Engineer: The target is a DUF1877 domain-containing protein from Myroides.

Target sequence: MGMISNLLRVSQEELTSYVQDSSLFEDRIYQDYDENNIDTALVDIDKSWETIAFLFGNGEDDYLESPLAKAIFGSHTLDESQDIGYGPARFVTTEQVKEINELLSQLSNEELRKRFSPEKLEQEEIYPSFWSEADEDEIWEYLSDNINTIREIYSTAAKNDEAVITFIN

Starting minibinder: SNMTALEVLLAALRKTRPEDAPRLRALVREKGATEEEIDRFAEKHKGLNAKLIGMLLIDRLAARN

Co-folded model of the target and the binder:
């Protein structure tokens, strides 16, 4: 079952408009793109969202309470009545983006690798359910690529004074 | 009266597609998931959207041997 996590950098002006009219957000994420109009503000981390949140939370079962959980799940809901796959989009404010970027800069991939345990992920039944079937180094490469995607979007958003909208589809 | 965690998840799933709620109920029965187990799963994911929690539970139960 594929549940894909997405992150979108938005200006404060864009965020305000989407909060006021979430159909504008739908238009933004479902627009057609061609080779001359690449969307650098919208990225995804595939199915890795719960696993990475678990690592950000020090590999503990209370990981959703950790400071970096909102980097993946947001802290505010865009529109409680909207469903864009697996619930409404969520977001973090421009100030929360700066906090997240600072926390991420203090948490190296080397430290995150020490937290990475396929056995623990399986024991805690962390999505996705296929971790036990794959080579550990291949899993880490997959996770580290997606962690770097998260780092880049938050670093860019912090620099640009942007918010981040998160959603799963 | 208070709904069980399973009833909350089923209600959330019913809002979106007709297949999700029956699938979860069938998996709970087939895999022998207890209300206590489901309560712990829901509490572990407290703060996430109830539909997402329901879909996570479907994924977990579907993968169980």
């Amino acid at each position: 079952m594929g549940m894909i996590s997405n992150l979108l950098r938005v200006s404060q002006e864009e965020l305000t408009s989407y909060v006021q009219d979430s159909s504008l957000f739908e238009d933004r994420i479902y627009q057609d793109y061609d080779e001359n109009n690449i969307d650098t503000a919208l990225v995804d981390i595939d199915k890795s969202w719960e696993t990475i949140a678990f690592l950000f939370g020090n590999g503990e079962d209370d990981y959703l309470e950790s400071p970096l959980a909102k980097a993946i799940f947001g802290s505010h809901t865009l529109d409680e009545s909207q469903d864009i796959g697996y619930g409404p989009a969520r977001f973090v404010t421009t100030e929360q983006v700066k906090e997240i970027n600072e926390l991420l800069s203090q948490l190296s991939n080397e430290e995150l690798r020490k937290r990475f345990s396929p056995e623990k992920l399986e024991q805690e039944e962390i999505y996705p359910s296929f971790w036990s079937e794959a080579d550990e180094d291949e899993i880490w490469e997959y996770l580290s690529d997606n962690i770097n995607t998260i780092r880049e979007i938050y670093s860019t958003a912090a620099k640009n004074d942007e918010a981040v909208i998160t959603f799963i589809n | 009266s208070n709904m069980t965690a399973l009833e909350v998840l089923l209600a959330a799933l019913r809002k979106t597609r007709p297949e999700d709620a029956p699938r979860l109920r069938a998996l709970v029965r087939e895999k022998g998931a207890t209300e206590e187990e489901i309560d712990r799963f829901a509490e572990k994911h407290k703060g996430l959207n109830a539909k997402l929690i329901g879909m996570l539970l479907i994924d977990r139960l579907a993968a169980r041997n």

Analyst: All structures and binding outcomes here are computed, not measured.

Engineer: In the first round, should T16N+K51E bind worse than the starting design?

Analyst: No, it is predicted to bind better, and becomes the reference. In binder helix 1, T16 only grazes target D83, whereas N16 rests against it and forms a hydrogen bond. In helix 4, K51E keeps contact with target Y86, but loses a backbone hydrogen bond to target G85 and turns a salt bridge with D83 into a like-charge pairing. The asparagine may outweigh those costs, though neither substitution is tested alone.

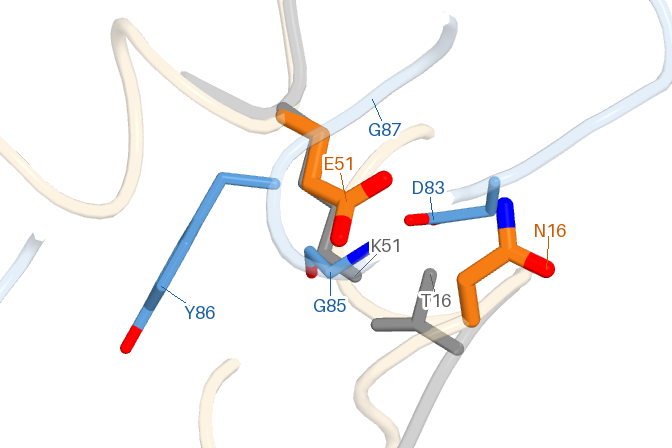
T16N+K51E beside target D83, G85 and Y86, with old side chains gray, new ones orange and target residues blue. Only one of the repeated predictions is pictured each time, with dashes for its possible hydrogen bonds; the discussion ignores those that don't recur across predictions.

Engineer: Briefly, R23V+L48V and binding?

Analyst: Predicted binding is greatly impaired. Binder R23, in helix 2, has only a faint contact with target M1 to lose. Loop residue L48 lies against target L64 and F73, while the shorter valine reaches only F73, so reduced hydrophobic contact is a plausible cause.

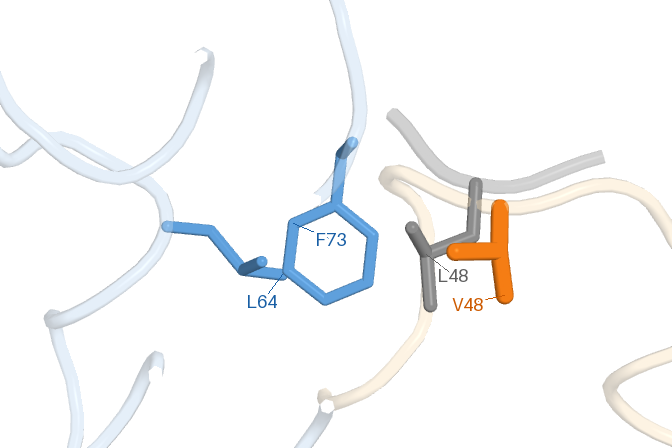
L48V with target L64 and F73.

Engineer: Does R64P raise, lower or preserve binding?

Analyst: It should preserve it, and the reference stays. This binder loop position trades a salt bridge with target E125 for a glancing contact with target E133, suggesting that the bridge is dispensable.

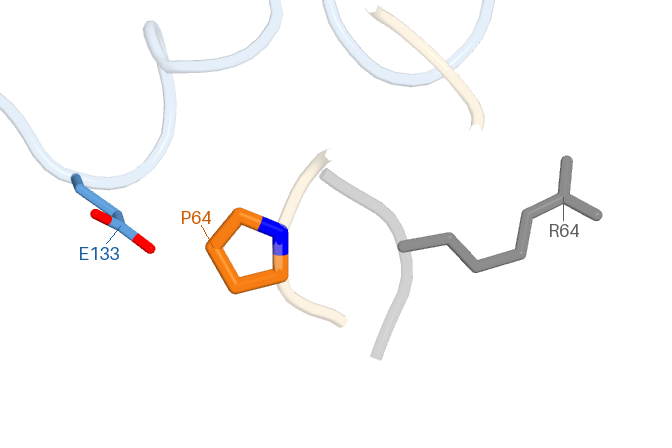
R64P near target E133, with the old binder laid onto the new pose.

Engineer: Is K44H+L48V+L52V a downgrade?

Analyst: Yes, a large predicted downgrade. In binder helix 3, K44 makes a salt bridge and a backbone hydrogen bond with target E124; histidine engages target D61 instead. The valines keep the leucines' target partners, L64 and F73 for position 48 and W49 and I168 for position 52 in helix 4, but may fill the space less well.

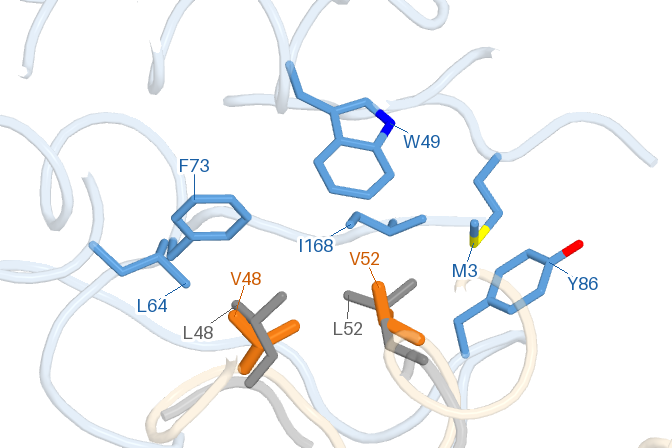
L48V+L52V with target W49, L64, F73 and I168.

Engineer: What is the verdict on K44Y?

Analyst: Unfavourable; modelled binding goes down. Tyrosine settles against target D61, Y63 and I126 but gives up both links to target E124. Even with new contacts from the neighbouring binder loop, ring packing apparently cannot replace lysine's charge pairing.

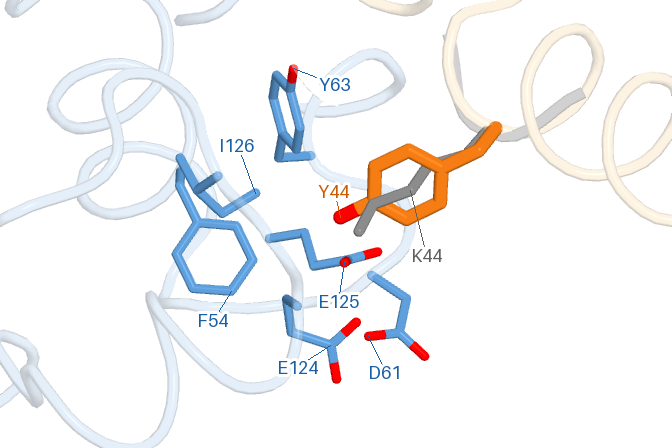
K44Y among target D61, Y63, E124 and I126.

Engineer: Should N16T+K44A bind worse than the reference?

Analyst: Yes, far worse by prediction. Restoring threonine at binder position 16 removes the hydrogen bond to target D83, and alanine cannot reach target E124, merely brushing target L64. Both polar losses may contribute.

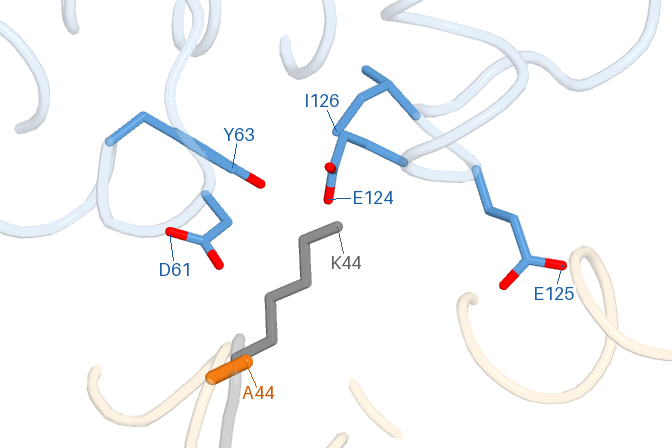
K44A with target D61, Y63 and E124.

Engineer: What does N16Y+N49T+E51N do to binding?

Analyst: It sharply impairs computed binding. Binder Y16 lies against target D83 and P88, but its hydrogen bond moves to the backbone of target E80. In the binder loop, N49T loses a hydrogen bond to the backbone of target Y86; binder N51 makes one, but without glutamate's packing there. No single substitution can be blamed.

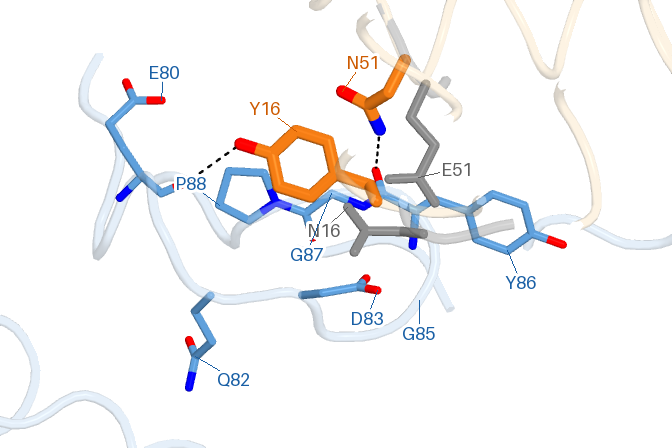
N16Y+E51N with target E80, D83, Y86 and P88.

Engineer: Does H45L+N49M+R64N raise, lower or preserve binding?

Analyst: It lowers predicted binding greatly, and the binder cannot be placed reliably, so its new contacts are unknown. In the reference, binder H45 in helix 3 hydrogen-bonds to target E50, and binder N49 to the backbone of target Y86. Hydrophobic replacements would probably forfeit both bonds. Binder R64 is a weaker suspect, since proline is tolerated there.

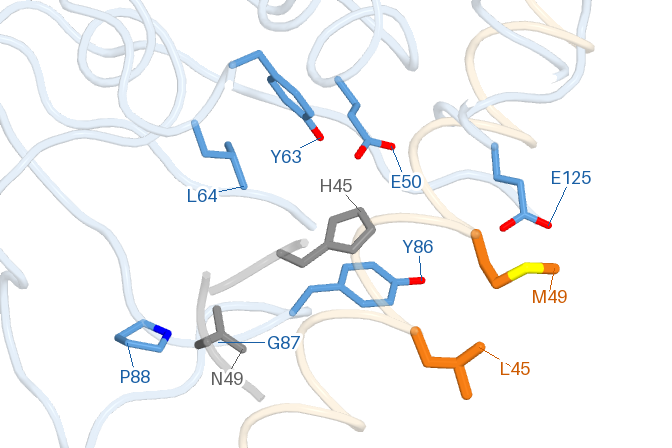
H45L+N49M laid onto the earlier design's pose, near target E50 and Y86.

Engineer: Would K46V+D59I count as a downgrade?

Analyst: Yes, a severe one in the prediction, with no dependable structure of the complex. Binder loop residue K46 only skims target L64, while D59 in helix 4 sits against target M1 and Y127. Isoleucine may fit poorly there, but the contacts do not explain so large a drop.

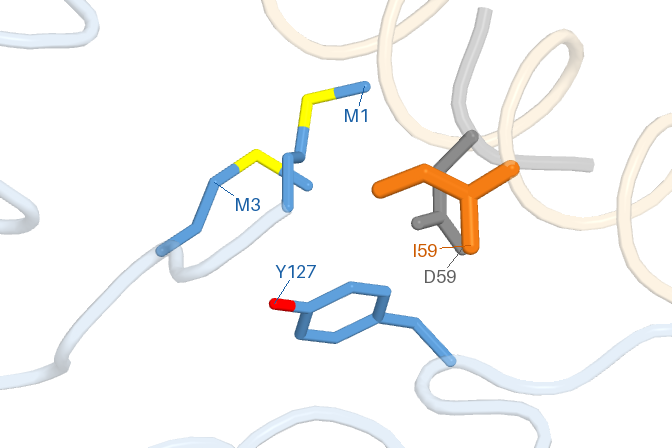
D59I laid onto the earlier design's pose, near target M1, M3 and Y127.

Engineer: What verdict does R60E get?

Analyst: Neutral; predicted binding is flat, so the reference stands. In binder helix 4, glutamate loses arginine's hydrogen bonds to the backbone of target E125 and I126, yet still leans on E125 despite their like charges. A new hydrogen bond from binder D59 to the backbone of target S129 may compensate.

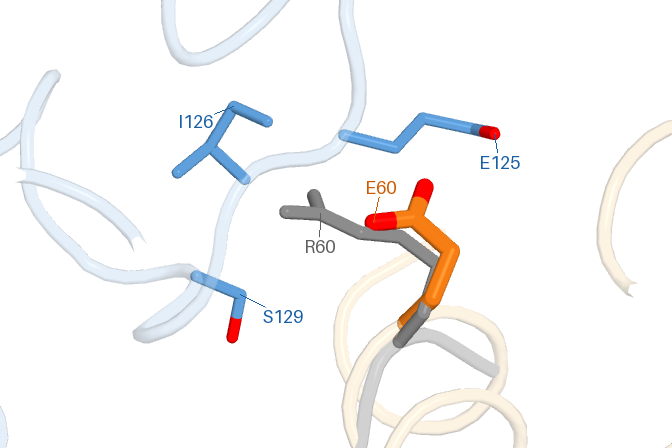
R60E with target E125, I126 and S129.

Engineer: Should we expect L48S+L52H to bind worse than the reference?

Analyst: Yes, it is expected to bind far worse, and its placement is uncertain. The binder's two leucines cover target W49, L64, F73 and I168. A small hydroxyl group and a polar ring are probably poor partners for that hydrophobic surface.

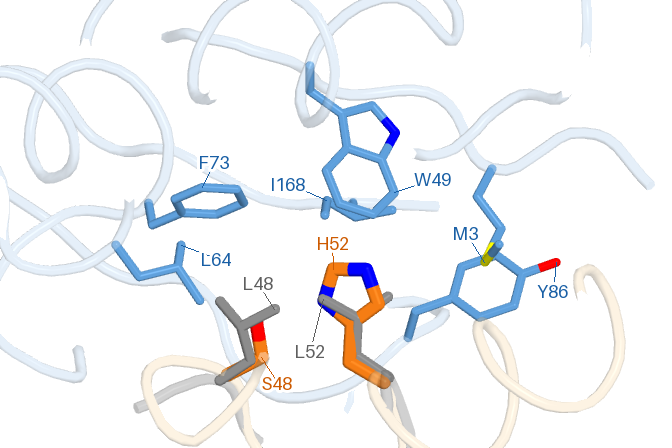
L48S+L52H laid onto the earlier design's pose, with target W49, L64, F73 and I168.

Engineer: In short, how does R17S+L52Y affect binding?

Analyst: It badly impairs modelled binding, leaving no trustworthy pose. Binder loop residue R17 ordinarily lies along target Y86 and hydrogen-bonds to the backbone of target G85. Serine may be too short for this, and tyrosine too bulky for leucine's place against target W49 and I168.

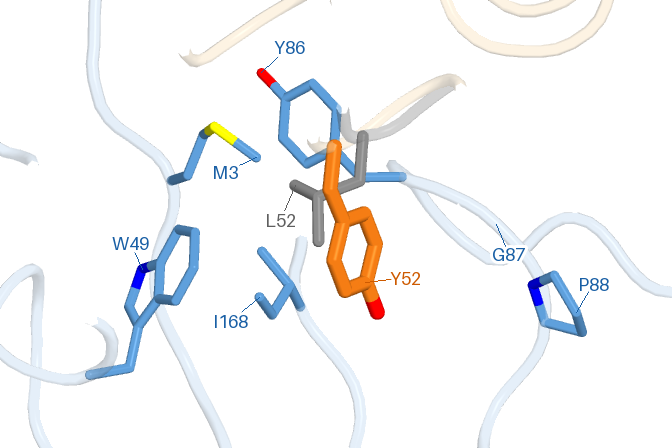
L52Y with target W49, Y86 and I168.

Engineer: Does G47P raise, lower or preserve binding?

Analyst: It raises predicted binding and joins the reference. Glycine in this binder loop has no lasting target contact, whereas proline meets target L64 and E65. Binder K44, H45 and L52 also gain packing against target Y63, L64 and Y86, respectively. Proline restricts the backbone, so it may steady the loop as well as adding surface.

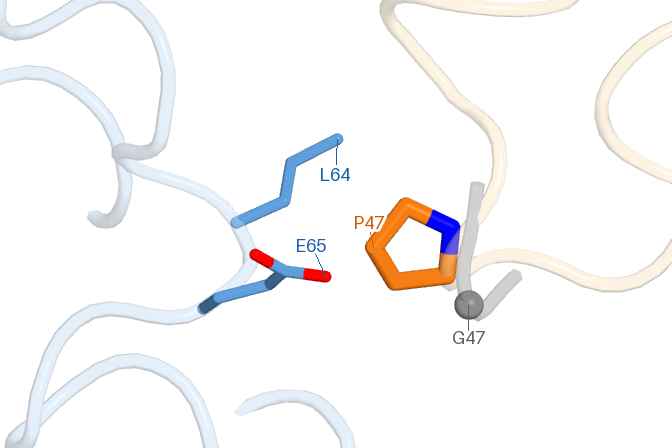
G47P with target L64 and E65.

Engineer: Is F41L+E51D+L56R a downgrade from that reference?

Analyst: Yes, a steep predicted downgrade. In binder helix 4, L56R gains a salt bridge with target E50 but abandons target M3 and W49, plausibly a poor exchange at a hydrophobic site. E51D keeps contact with target Y86, and F41L in helix 3 loses a light touch on target E125. Binder N16 also loses its hydrogen bond to target D83, so the cause may be shared.

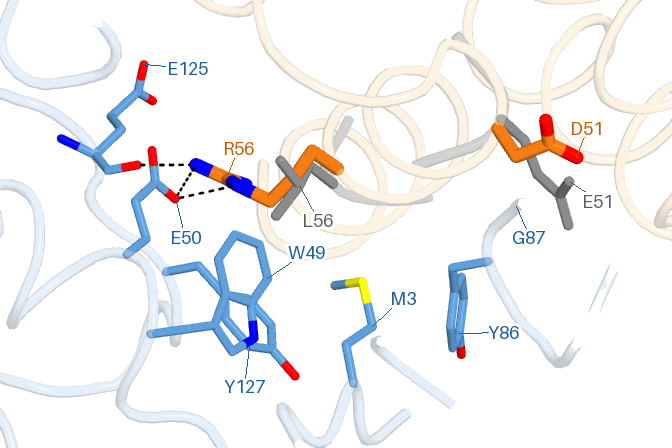
E51D+L56R with target M3, W49, E50 and Y86.

Engineer: What is your verdict on K44A alone?

Analyst: Unfavourable; computed binding falls. Alanine loses lysine's packing against target Y63 and its hydrogen bond to the backbone of target E124. Together with K44Y, this suggests that reaching E124 matters more than side-chain bulk.

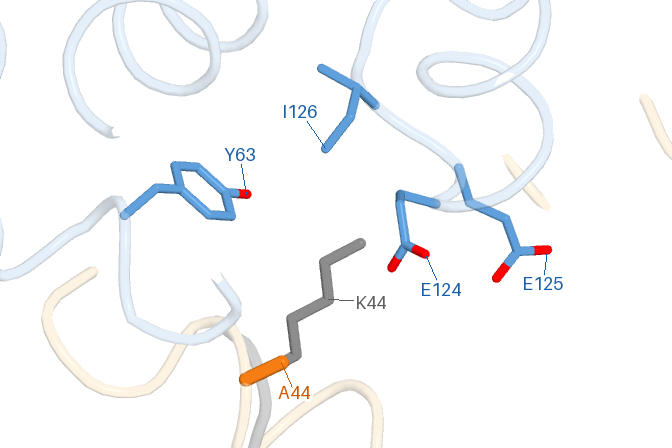
K44A with target Y63 and E124.

Engineer: Should K44I+L52M+D59N bind worse than the reference?

Analyst: Yes, predicted binding is much weaker. Binder I44 also loses the link to target E124. Binder M52 keeps target W49 and I168 but exchanges Y86 for F73, while binder N59 keeps target Y127 but loses M1 and a hydrogen bond to S129. These losses may add up.

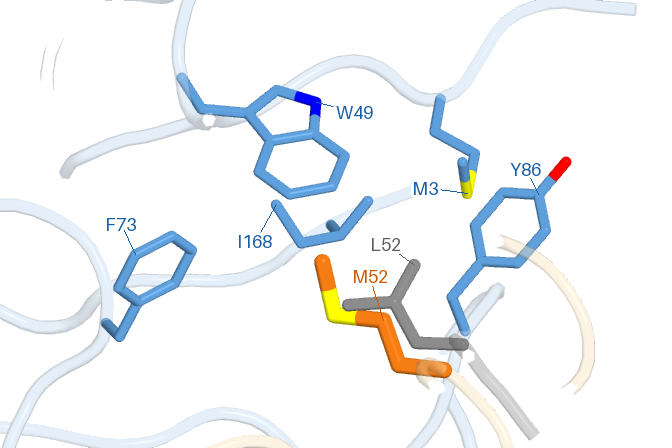
L52M with target W49, F73, Y86 and I168.

Engineer: Briefly, F41Y+H45Y+M55F and binding?

Analyst: It impairs predicted binding. Binder Y45 still hydrogen-bonds to target E50, F55 in helix 4 retains target M1 and Y86, and binder Y41 makes no stable contact. The larger side chains may disturb their neighbours, since binder L48 loses target L64 and binder L52 loses target Y86.

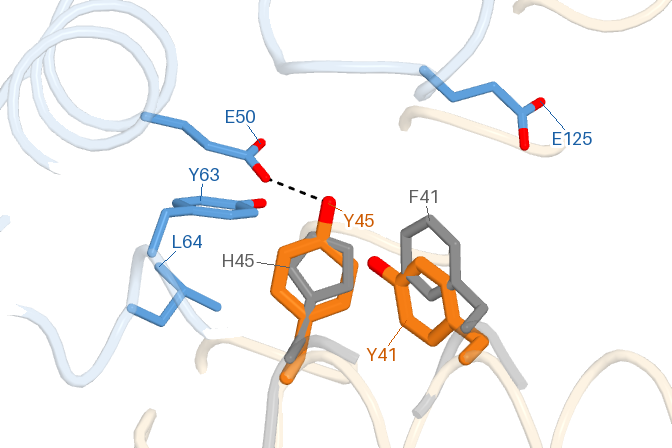
F41Y+H45Y with target E50, L64 and E125.

Engineer: Does R25E+T34S+H45R raise, lower or preserve binding?

Analyst: It raises modelled binding, and all three substitutions are kept. Binder R45 turns histidine's hydrogen bond with target E50 into a salt bridge, stays against target L64 and hydrogen-bonds to the backbone of target E125. Binder N16 meanwhile loses target D83, and P47 loses target E65. Positions 25, in helix 2, and 34, in a loop, have no consistent target contact, so arginine's fit to this acidic patch is a likely but unisolated explanation.

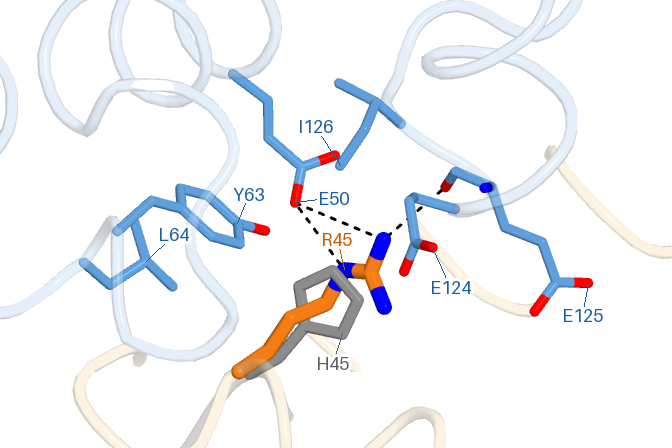
H45R with target E50, L64 and E125.

Engineer: Should R60W be considered a downgrade?

Analyst: No, it is predicted to be a lateral move, and is not kept. Tryptophan loses the salt bridge that binder R60 now makes with target E122, but still rests on target E125. As with R60E, charge here seems to matter little.

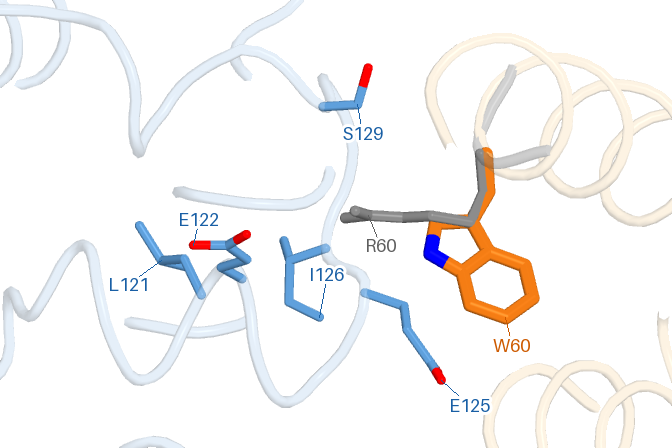
R60W with target E122 and E125.

Engineer: Which design is best overall?

Analyst: The one carrying T16N+R25E+T34S+H45R+G47P+K51E, which has a confidently modelled interface and is predicted to bind far better than the start.

Final sequence: SNMTALEVLLAALRKNRPEDAPRLEALVREKGASEEEIDRFAEKRKPLNAELIGMLLIDRLAARN

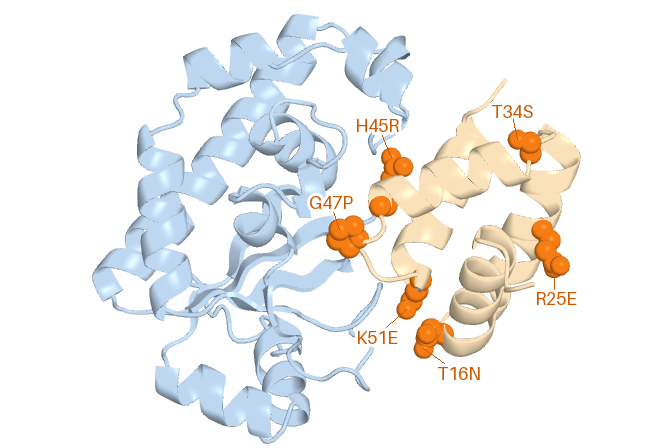
The final complex, with the target pale blue, the binder pale orange and side chains that differ from the start as orange spheres.

Engineer: What does this target want from a binder?

Analyst: The predictions favour a hydrophobic centre: binder L48 against target L64 and F73, L52 against target W49, Y86 and I168, and M55 and L56 over target M1, M3 and Y127. Beside it, they favour proline at binder position 47 and long, positive side chains at 44 and 45, reaching target E124 and E50. Binder R17, N49 and D59 add hydrogen bonds to target G85, Y86 and S129, while binder positions 60 and 64 tolerate the replacements tried.

They argue against replacing binder K44, and against shortening the central leucines or making them polar or charged, although the evidence on the leucines comes entirely from combined substitutions.